# Shaping a helical minibinder against Mucilaginibacter TonB

The target was TonB from Mucilaginibacter, with this sequence: MKRILSAAMFIMGALATKAQTTDTTKAKDPVFTSVEQVPVFPGGLQKLAILIHENFKYPKGDTIEGRVYVVFVVEKDGSLSDLKIAKSLSKATDTEALRLIKMTSPWQPGMRGGQPVRVQYALPINFKRSH

The starting design was a minibinder of 94 residues: SEEALRRLLRRIRRTARERFRNNPEMREAYREIEEILDEDEDDEAALERTLERLYALIQRRFSEAIERGDEEAIDLAAGAQSYMQEEYLSILLA

The site spanned a helical face of the target, including Leu45, Gln46, Ala49, Ile50 and His53, and a strand surface, including Arg67, Tyr69, Val71, Lys87 and the stretch from Gln120 to Asn126. Target loop residues Thr33, Ser34 and Val38 also took part. The binder met this surface with its helices 3 and 4.

All structures and all changes in binding described here were computed, and none was checked by experiment. Each variant was built on the best design so far, called the template, and compared with it. Mutations always refer to the binder.

## 1. p.Phe20Ala

Phe20, in binder helix 1, had no stable contact with the target. The predicted verdict on p.Phe20Ala was reduced binding, and the starting design remained the template. Ala20 also stayed clear of the target, yet the binder shifted position. The aromatic ring may have supported the binder's own fold, affecting the interface indirectly.

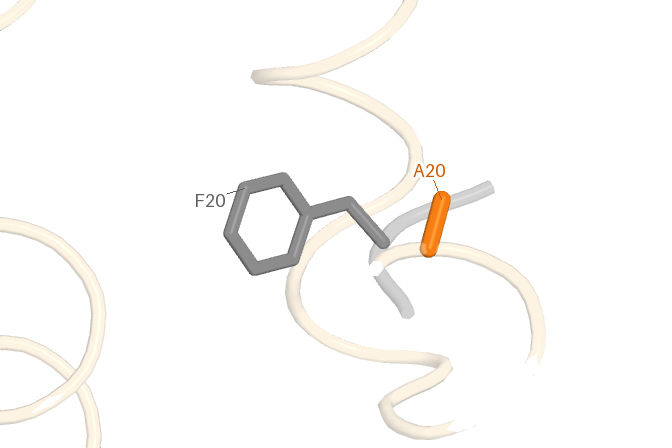
The p.Phe20Ala site, with the old side chain gray and the new one orange; target residues, blue in these close-ups, are too distant to appear here. Only one of the repeated predictions is pictured each time, with dashes for its possible hydrogen bonds; the text follows the consensus of the predictions, so the two can differ.

## 2. p.Gln85Leu

Gln85, in binder helix 4, only grazed target Leu123 and Pro124. In the calculations, p.Gln85Leu appeared to boost binding greatly, and this variant became the template. Leu85 packed against Leu45 and Ala49 on the target's helical face. A nonpolar side chain probably suited these greasy neighbors better than an amide, which is costly to bury without hydrogen-bond partners.

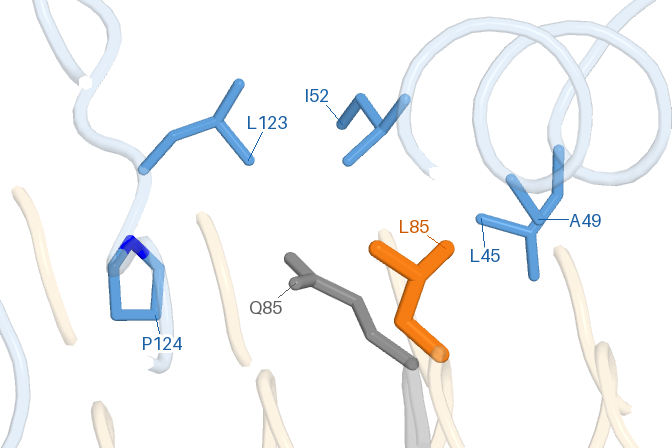
The p.Gln85Leu mutation beside target Leu45, Ala49, Ile52, Leu123 and Pro124.

## 3. p.Glu52Arg

Glu52, in binder helix 3, rested against target Leu45. The binder with p.Glu52Arg was predicted to underperform the template by a wide margin and was discarded. Arg52 found no lasting partner. Binder Gln59 gained a hydrogen bond to the target's Ala122 backbone, but Gln81 lost its own, and Ser63 lost one to target Gln120. A long, positive side chain apparently fitted poorly where the acid had sat.

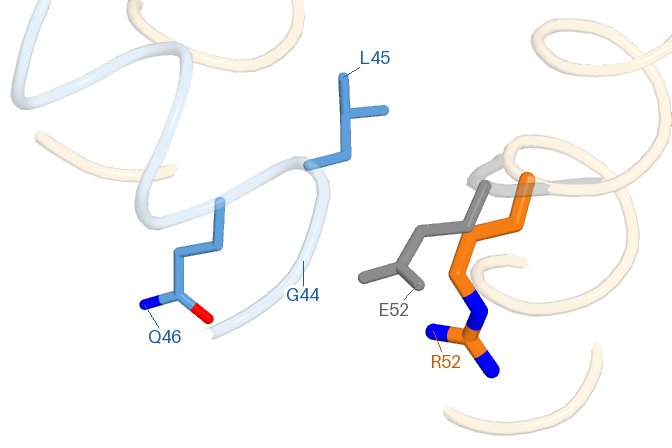
The p.Glu52Arg mutation near target Gly44, Leu45 and Gln46.

## 4. p.Tyr55Phe

Tyr55, in binder helix 3, also packed on target Leu45. When introduced into this binder, p.Tyr55Phe impaired predicted binding, so it was not kept. Phe55 reached both Leu45 and Leu123 of the target, and binder Ser82 met target Arg67. However, binder Gln81 lost its hydrogen bond to the target's Ala122 backbone, which may have outweighed the extra packing.

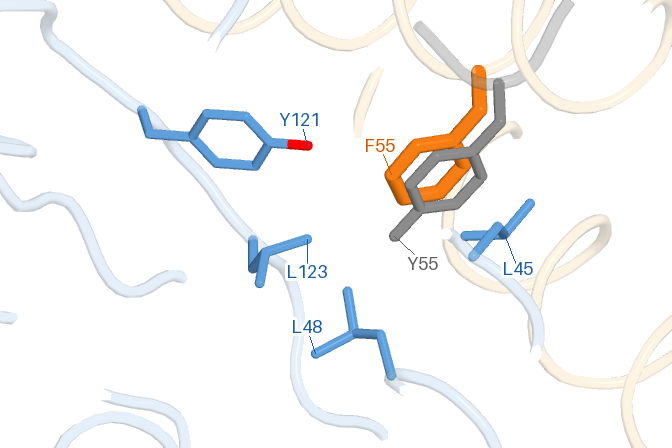
The p.Tyr55Phe mutation among target Leu45, Leu48, Tyr121 and Leu123.

## 5. p.Glu28Gly/p.Leu51Lys

Glu28, in binder helix 2, had no consistent target contact, while Leu51, in helix 3, lay against target Leu45. Swapping in p.Glu28Gly/p.Leu51Lys was expected to leave a much weaker binder, and the template stood. The complex could not be modelled reliably, so no new contacts could be assigned. Lysine may have put a charge against a nonpolar patch, or glycine may have loosened helix 2.

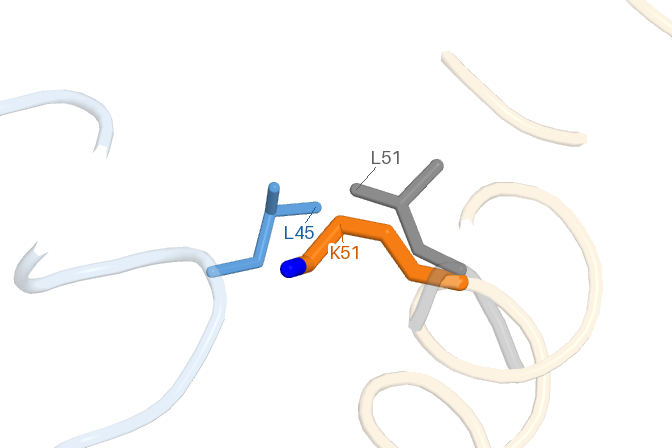
The p.Leu51Lys mutation beside target Leu45, with the variant laid onto the earlier design's pose.

## 6. p.Glu67Asn

Glu67, in binder helix 3, brushed target Thr33 and Gln120. The computed verdict on p.Glu67Asn was essentially unchanged binding, and the template was retained. Asn67 formed a hydrogen bond to target Gln120, while binder Gln59 bonded to the target's Ala122 backbone and Ser82 packed on target Arg67. Such polar bonds may add little when they merely replace bonds to water.

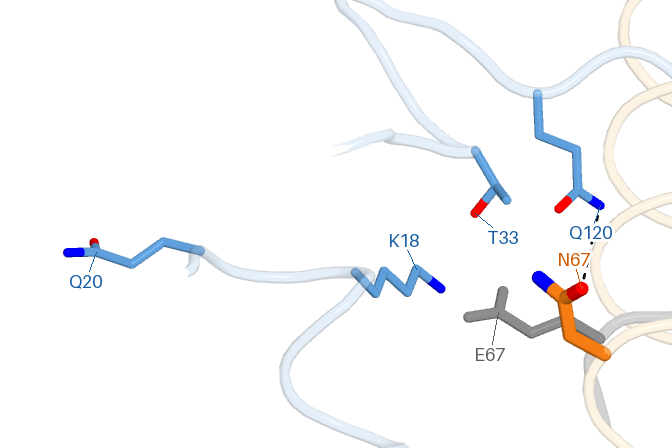
The p.Glu67Asn mutation with target Lys18, Gln20, Thr33 and Gln120.

## 7. p.Gln81Met/p.Leu89Ala

In binder helix 4, Gln81 hydrogen-bonded to the target's Ala122 backbone and packed on Pro124, while Leu89 covered target Ala49, Ile50 and His53. By prediction, p.Gln81Met/p.Leu89Ala appeared to boost binding, and both mutations entered the template.

Met81 stayed on target Pro124, and binder Gln59 took over the bond to Ala122. Ala89 kept target Ala49 and His53, while binder Leu85 reached target Ile52, although helix 3 lost contacts with target Ser34, Ala86 and Gln120. Methionine may have suited the nonpolar proline ring, or alanine may have let the helices settle closer. Neither mutation was tested alone.

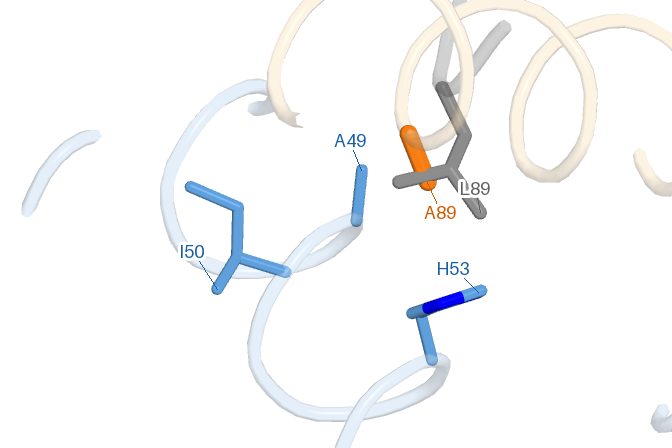
The p.Leu89Ala mutation facing target Ala49, Ile50 and His53.

## 8. p.Ile66Leu/p.Glu67Gln/p.Tyr88Ile

In this template, binder Ile66 packed on target Val71, Glu67 hydrogen-bonded to target Thr33, and Tyr88 lay over target Leu45 and Gln46. The binder with p.Ile66Leu/p.Glu67Gln/p.Tyr88Ile underperformed the template in the predictions and was dropped.

Leu66 only skimmed the target strands, Gln67 bonded to target Gln120, and Ile88 added target Ala49 to the tyrosine's partners. The salt bridge from binder Asp75 to target Lys87 disappeared, as did binder Leu51's packing on target Leu45. Looser packing may have contributed, but no single mutation could be blamed.

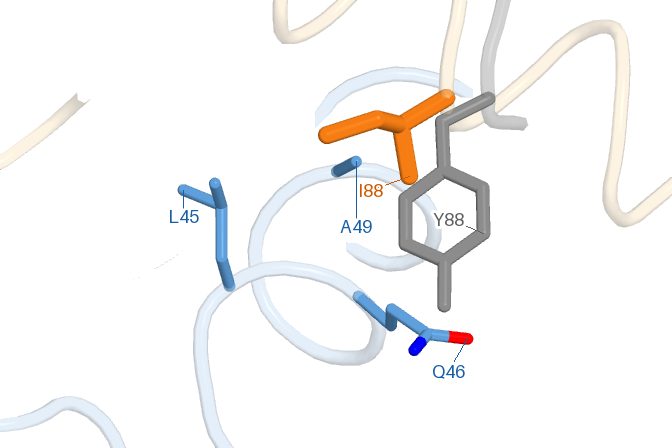
The p.Tyr88Ile mutation against target Leu45, Gln46 and Ala49.

## 9. p.Met81Ile/p.Glu86Gln/p.Leu92Pro

Along binder helix 4, Met81 packed on target Pro124, Glu86 made a hydrogen bond to target Asn126 and a salt bridge to Lys128, and Leu92 covered target Gln46 and Ile50. When introduced together, p.Met81Ile/p.Glu86Gln/p.Leu92Pro severely impaired predicted binding, and none was kept.

Ile81 still met Pro124, but Gln86 and Pro92 retained only glancing contacts with target Asn126 and Gln46, respectively. Removing the charge and placing a helix-breaking proline near the binder's end were both plausible causes.

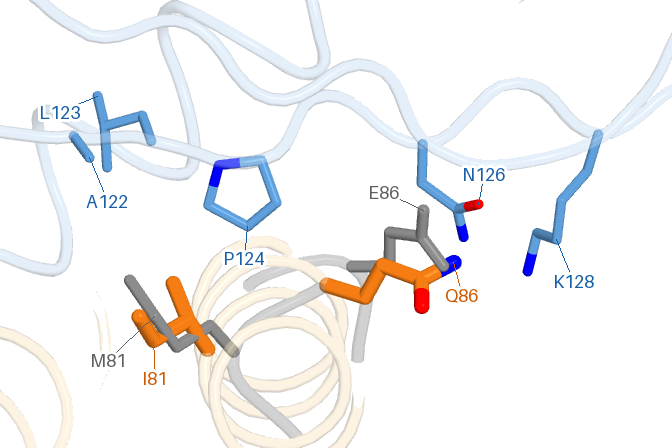
The p.Met81Ile/p.Glu86Gln mutations beside target Ala122, Leu123, Pro124, Asn126 and Lys128.

## 10. p.Leu51Ala/p.Glu52Ala

Binder Leu51 and Glu52, neighbors in helix 3, both packed on target Leu45. Swapping in p.Leu51Ala/p.Glu52Ala left a far weaker predicted binder, so the template was unchanged. The alanines scarcely reached Leu45, and binder Leu85 lost target Ile52. Covering Leu45 probably required more than methyl groups on this side.

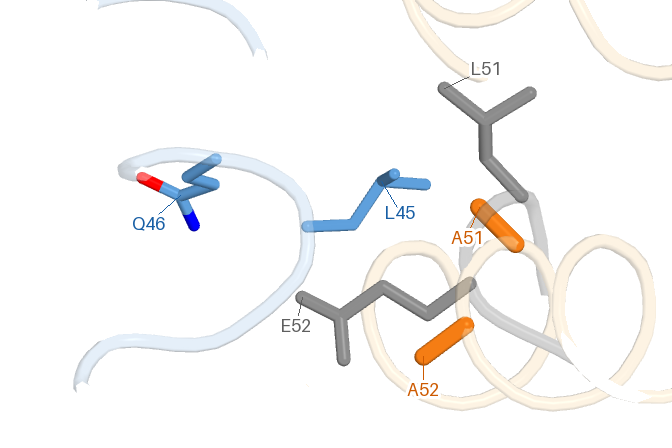
The p.Leu51Ala/p.Glu52Ala mutations next to target Leu45 and Gln46.

## 11. p.Tyr88Leu

Tyr88, in binder helix 4, rested on target Leu45 and Gln46. The predicted verdict on p.Tyr88Leu was reduced binding, and tyrosine stayed. Leu88 kept both partners and added target Ala49, but the binder moved, gaining contacts with target Gln46 and Val38 while losing others with Thr33, Ile52 and Asn126. As isoleucine here had also accompanied a predicted loss, the broad ring may have seated the binder better than a branched chain.

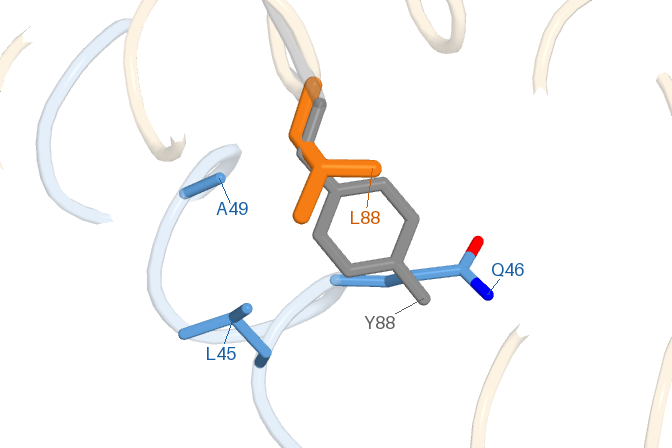
The p.Tyr88Leu mutation with target Leu45, Gln46 and Ala49, the old binder laid onto the new pose.

## 12. p.Phe62Gln

Phe62, in binder helix 3, nestled among target Tyr69, Ala122, Leu123 and Pro124. In the calculations, p.Phe62Gln appeared to compromise binding severely, and it was rejected. Gln62 made only slight contact with Ala122, and nearby binder Ile66 came away from target Val71. A polar amide was probably a poor filling for this largely nonpolar strand surface.

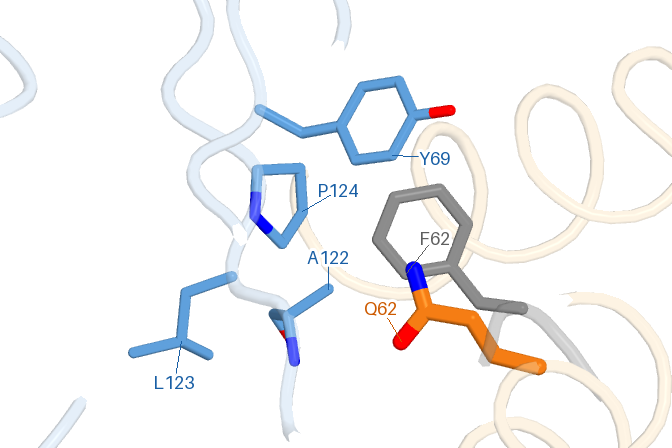
The p.Phe62Gln mutation among target Tyr69, Ala122, Leu123 and Pro124.

## 13. p.Met81Ile/p.Leu85Met/p.Ala89Trp

Binder Met81 lay on target Pro124, Leu85 on target Leu45, Ala49 and Ile52, and Ala89 on target Ala49 and His53. The binder with p.Met81Ile/p.Leu85Met/p.Ala89Trp was predicted to fall far short of the template and was set aside.

Ile81 kept Pro124, Met85 traded target Leu45 for Leu48, and Trp89 traded target Ala49 for Ile50. Binder Leu93 lost target His53. The bulky indole may have crowded the helices, although isoleucine at 81, now present in two poorly rated variants, was also suspect.

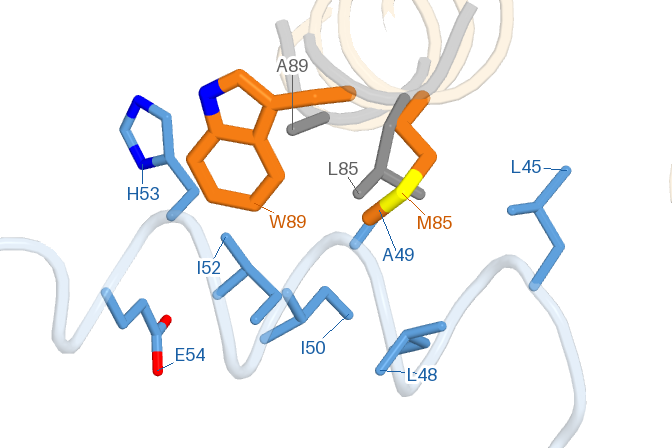
The p.Leu85Met/p.Ala89Trp mutations along target Leu45, Leu48, Ala49, Ile50, Ile52 and His53.

## 14. p.Ala78Gly/p.Glu86Asp

In binder helix 4, Ala78 packed on target Tyr69 and Pro124, while Glu86 engaged target Asn126 and Lys128. When introduced into this binder, p.Ala78Gly/p.Glu86Asp had no appreciable effect on predicted binding and was not adopted. Gly78 made only faint contacts, and Asp86 kept the hydrogen bond to Asn126 without the Lys128 salt bridge. That bridge therefore seemed dispensable, unless new packing of binder Tyr55 on target Leu123 compensated.

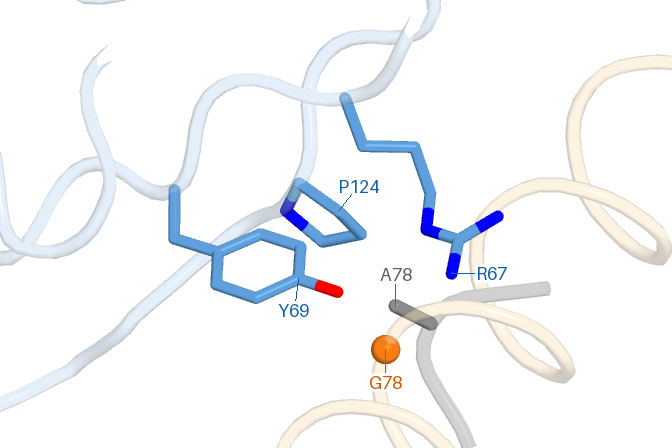
The p.Ala78Gly mutation near target Arg67, Tyr69 and Pro124.

## 15. p.Tyr55Phe/p.Glu64Gln/p.Glu67Asn

In binder helix 3, Tyr55 packed on target Leu45, Glu64 had no regular partner, and Glu67 hydrogen-bonded to target Thr33. Swapping in p.Tyr55Phe/p.Glu64Gln/p.Glu67Asn gave a stronger predicted binder, which became the template.

Phe55 spanned target Leu45 and Leu123, Gln64 brushed target Thr33 and Ser34, and Asn67 bonded to target Gln120. Binder Arg60, Ser63 and Ile66 regained contacts with target Ser34, Gln120 and Ala86, while Leu85 lost target Leu45 and Ile52.

On an earlier template, Phe55 alone had been unfavorable and Asn67 neutral. The gain might thus have come from Gln64, from the combination, or from the altered background, which no longer had a Gln81 hydrogen bond to lose.

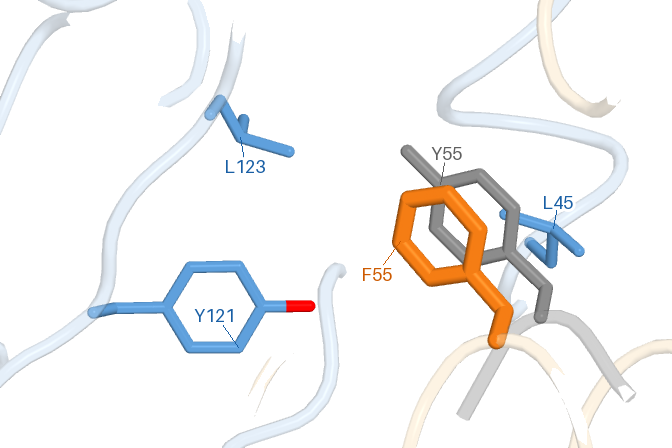
The p.Tyr55Phe mutation with target Leu45, Tyr121 and Leu123.

## 16. p.Arg11Glu/p.Arg60Glu/p.Ser82Asp

Arg11, in binder helix 1, had no persistent target contact. Binder Arg60 packed on target Ser34, and Ser82 lightly touched target Arg67, Pro124 and Asn126. The computed verdict on p.Arg11Glu/p.Arg60Glu/p.Ser82Asp was reduced binding, and the template held.

Glu60 hydrogen-bonded to Ser34, and Asp82 formed a salt bridge with Arg67 and a hydrogen bond to Asn126. The pose changed, however, with Glu11 and its helix meeting the target's N-terminal segment. Binder Leu51 lost target Leu45, and Glu86 lost target Asn126. The new pairings apparently did not repay the displaced ones.

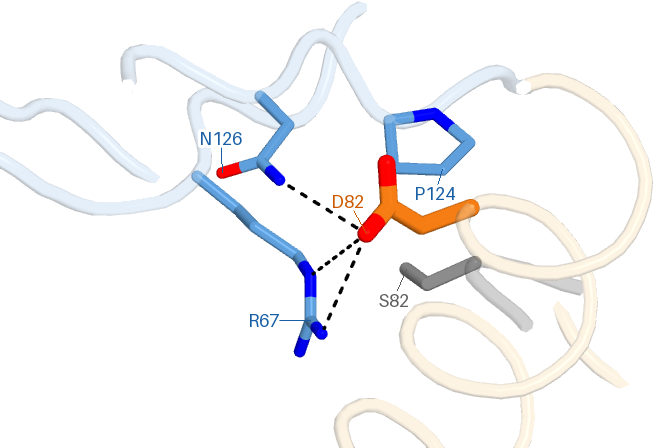
The p.Ser82Asp mutation with target Arg67, Pro124 and Asn126, the old binder laid onto the new pose.

## 17. p.Gln59Tyr/p.Asn67Leu

Binder Gln59 packed on target Tyr121 and hydrogen-bonded to the Ala122 backbone, while Asn67 bonded to target Gln120. By prediction, p.Gln59Tyr/p.Asn67Leu appeared to compromise binding, and neither mutation was kept. Tyr59 packed on target Val38 and Tyr121, and Leu67 on target Thr33. Both hydrogen bonds vanished, along with that from binder Ser63's backbone to target Gln120. This stretch of strand seemed to prefer polar partners to added bulk.

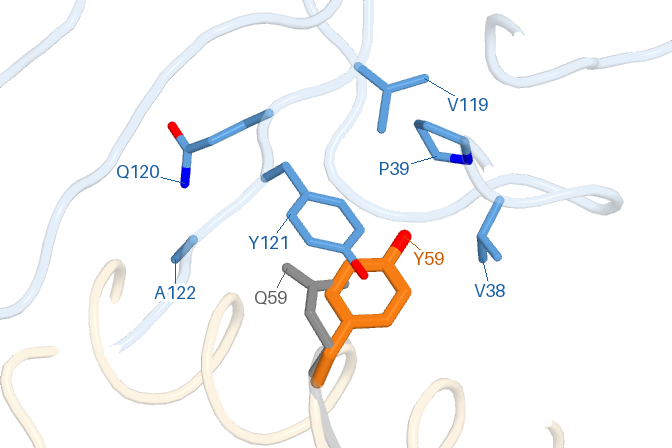
The p.Gln59Tyr mutation near target Val38, Gln120, Tyr121 and Ala122.

## 18. p.Phe55Trp/p.Ile66Met/p.Ala78Gln

Binder Phe55 contacted target Leu45 and Leu123, Ile66 contacted target Val71 and Ala86, and Ala78 contacted target Tyr69 and Pro124. The binder with p.Phe55Trp/p.Ile66Met/p.Ala78Gln was predicted to underperform the template greatly and was abandoned.

Trp55 kept both leucines and hydrogen-bonded to target Tyr121, and Gln78 bonded through its backbone to Tyr69. Yet the binder shifted, Met66 only grazed target Gln120, and binder Leu51 and Phe62 lost target Leu45 and Tyr69, respectively. Together, the longer side chains probably overfilled a close-fitting interface.

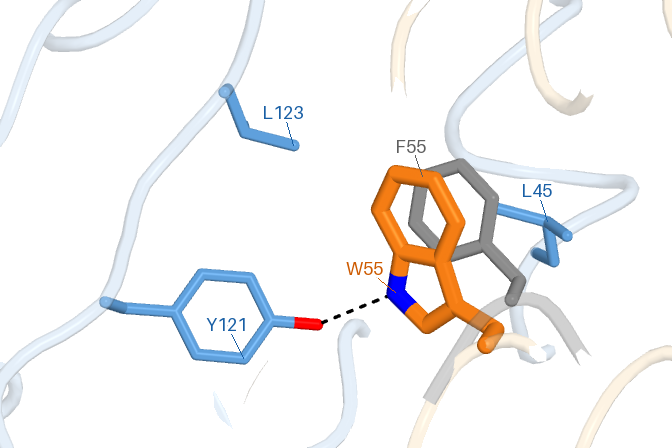
The p.Phe55Trp mutation beside target Leu45, Tyr121 and Leu123.

## 19. p.Ala56Asp/p.Phe62Leu/p.Ile74Ala

Binder Ala56 just reached target Val38, Phe62 covered target Tyr69 and Ala122 through Pro124, and Ile74 packed on Tyr69. When introduced together, p.Ala56Asp/p.Phe62Leu/p.Ile74Ala left predicted binding about the same, and the template stayed.

Asp56 packed on Val38, Leu62 held only Ala122, and Ala74 hardly met Tyr69, which binder Ile66 now contacted. Set beside the glutamine result, this suggested that position 62 needed nonpolar character more than a ring, although the accompanying mutations may have offset a loss.

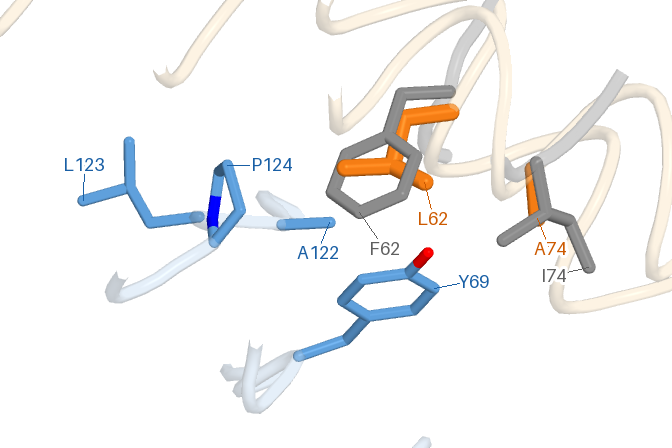
The p.Phe62Leu/p.Ile74Ala mutations with target Tyr69, Ala122, Leu123 and Pro124.

## The resulting design

The best design was variant 15, carrying p.Tyr55Phe/p.Glu64Gln/p.Glu67Asn/p.Gln81Met/p.Gln85Leu/p.Leu89Ala. It was predicted to bind far better than the starting design, and its interface was modelled with confidence.

Its sequence was: SEEALRRLLRRIRRTARERFRNNPEMREAYREIEEILDEDEDDEAALERTLERLFALIQRRFSQAINRGDEEAIDLAAGAMSYMLEEYASILLA

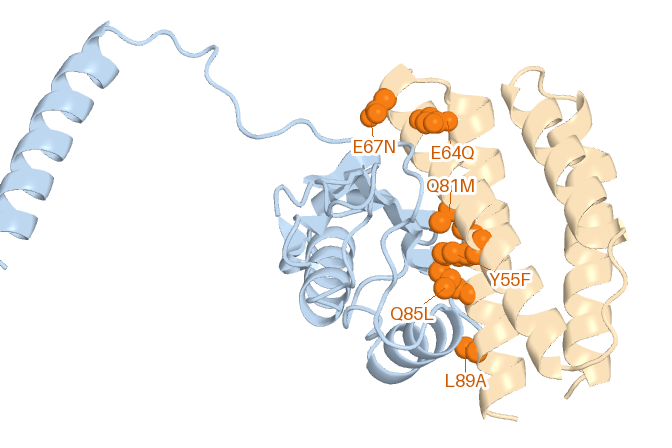
The whole final complex, with the target pale blue, the binder pale orange and side chains that differ from the start as orange spheres.

## What this target wants from a binder

On the target's helical face, the predictions favored close, mostly nonpolar packing. Binder Leu51, Glu52, Phe55 and Tyr88 surrounded target Leu45, while Leu85, Ala89, Leu92 and Leu93 covered target Ala49, Ile50 and His53. Leucine at 85 was the clearest single gain. Glutamate was preferred to arginine at 52, and tyrosine to leucine at 88. Phe55, Met81 and Ala89 were favored only within combinations.

On the strands, the predictions favored a nonpolar residue at binder position 62, supported by Ile66, a small Ala78 and Met81 over target Val71, Tyr69 and Pro124. Around these lay polar partners: binder Gln59, Ser63 and Asn67 for target Ala122 and Gln120, Asp75 for target Tyr69 and Lys87, and an acid at 86 for target Asn126.

The predictions disfavored glutamine at binder position 62 and removal of the Phe20 ring, even though it lay outside the interface. Combinations that shortened or charged position 51, placed proline at 92, or put tryptophan at 55 or 89 also fared badly. Every variant that shifted the pose was predicted to bind less well, whatever new contacts it made.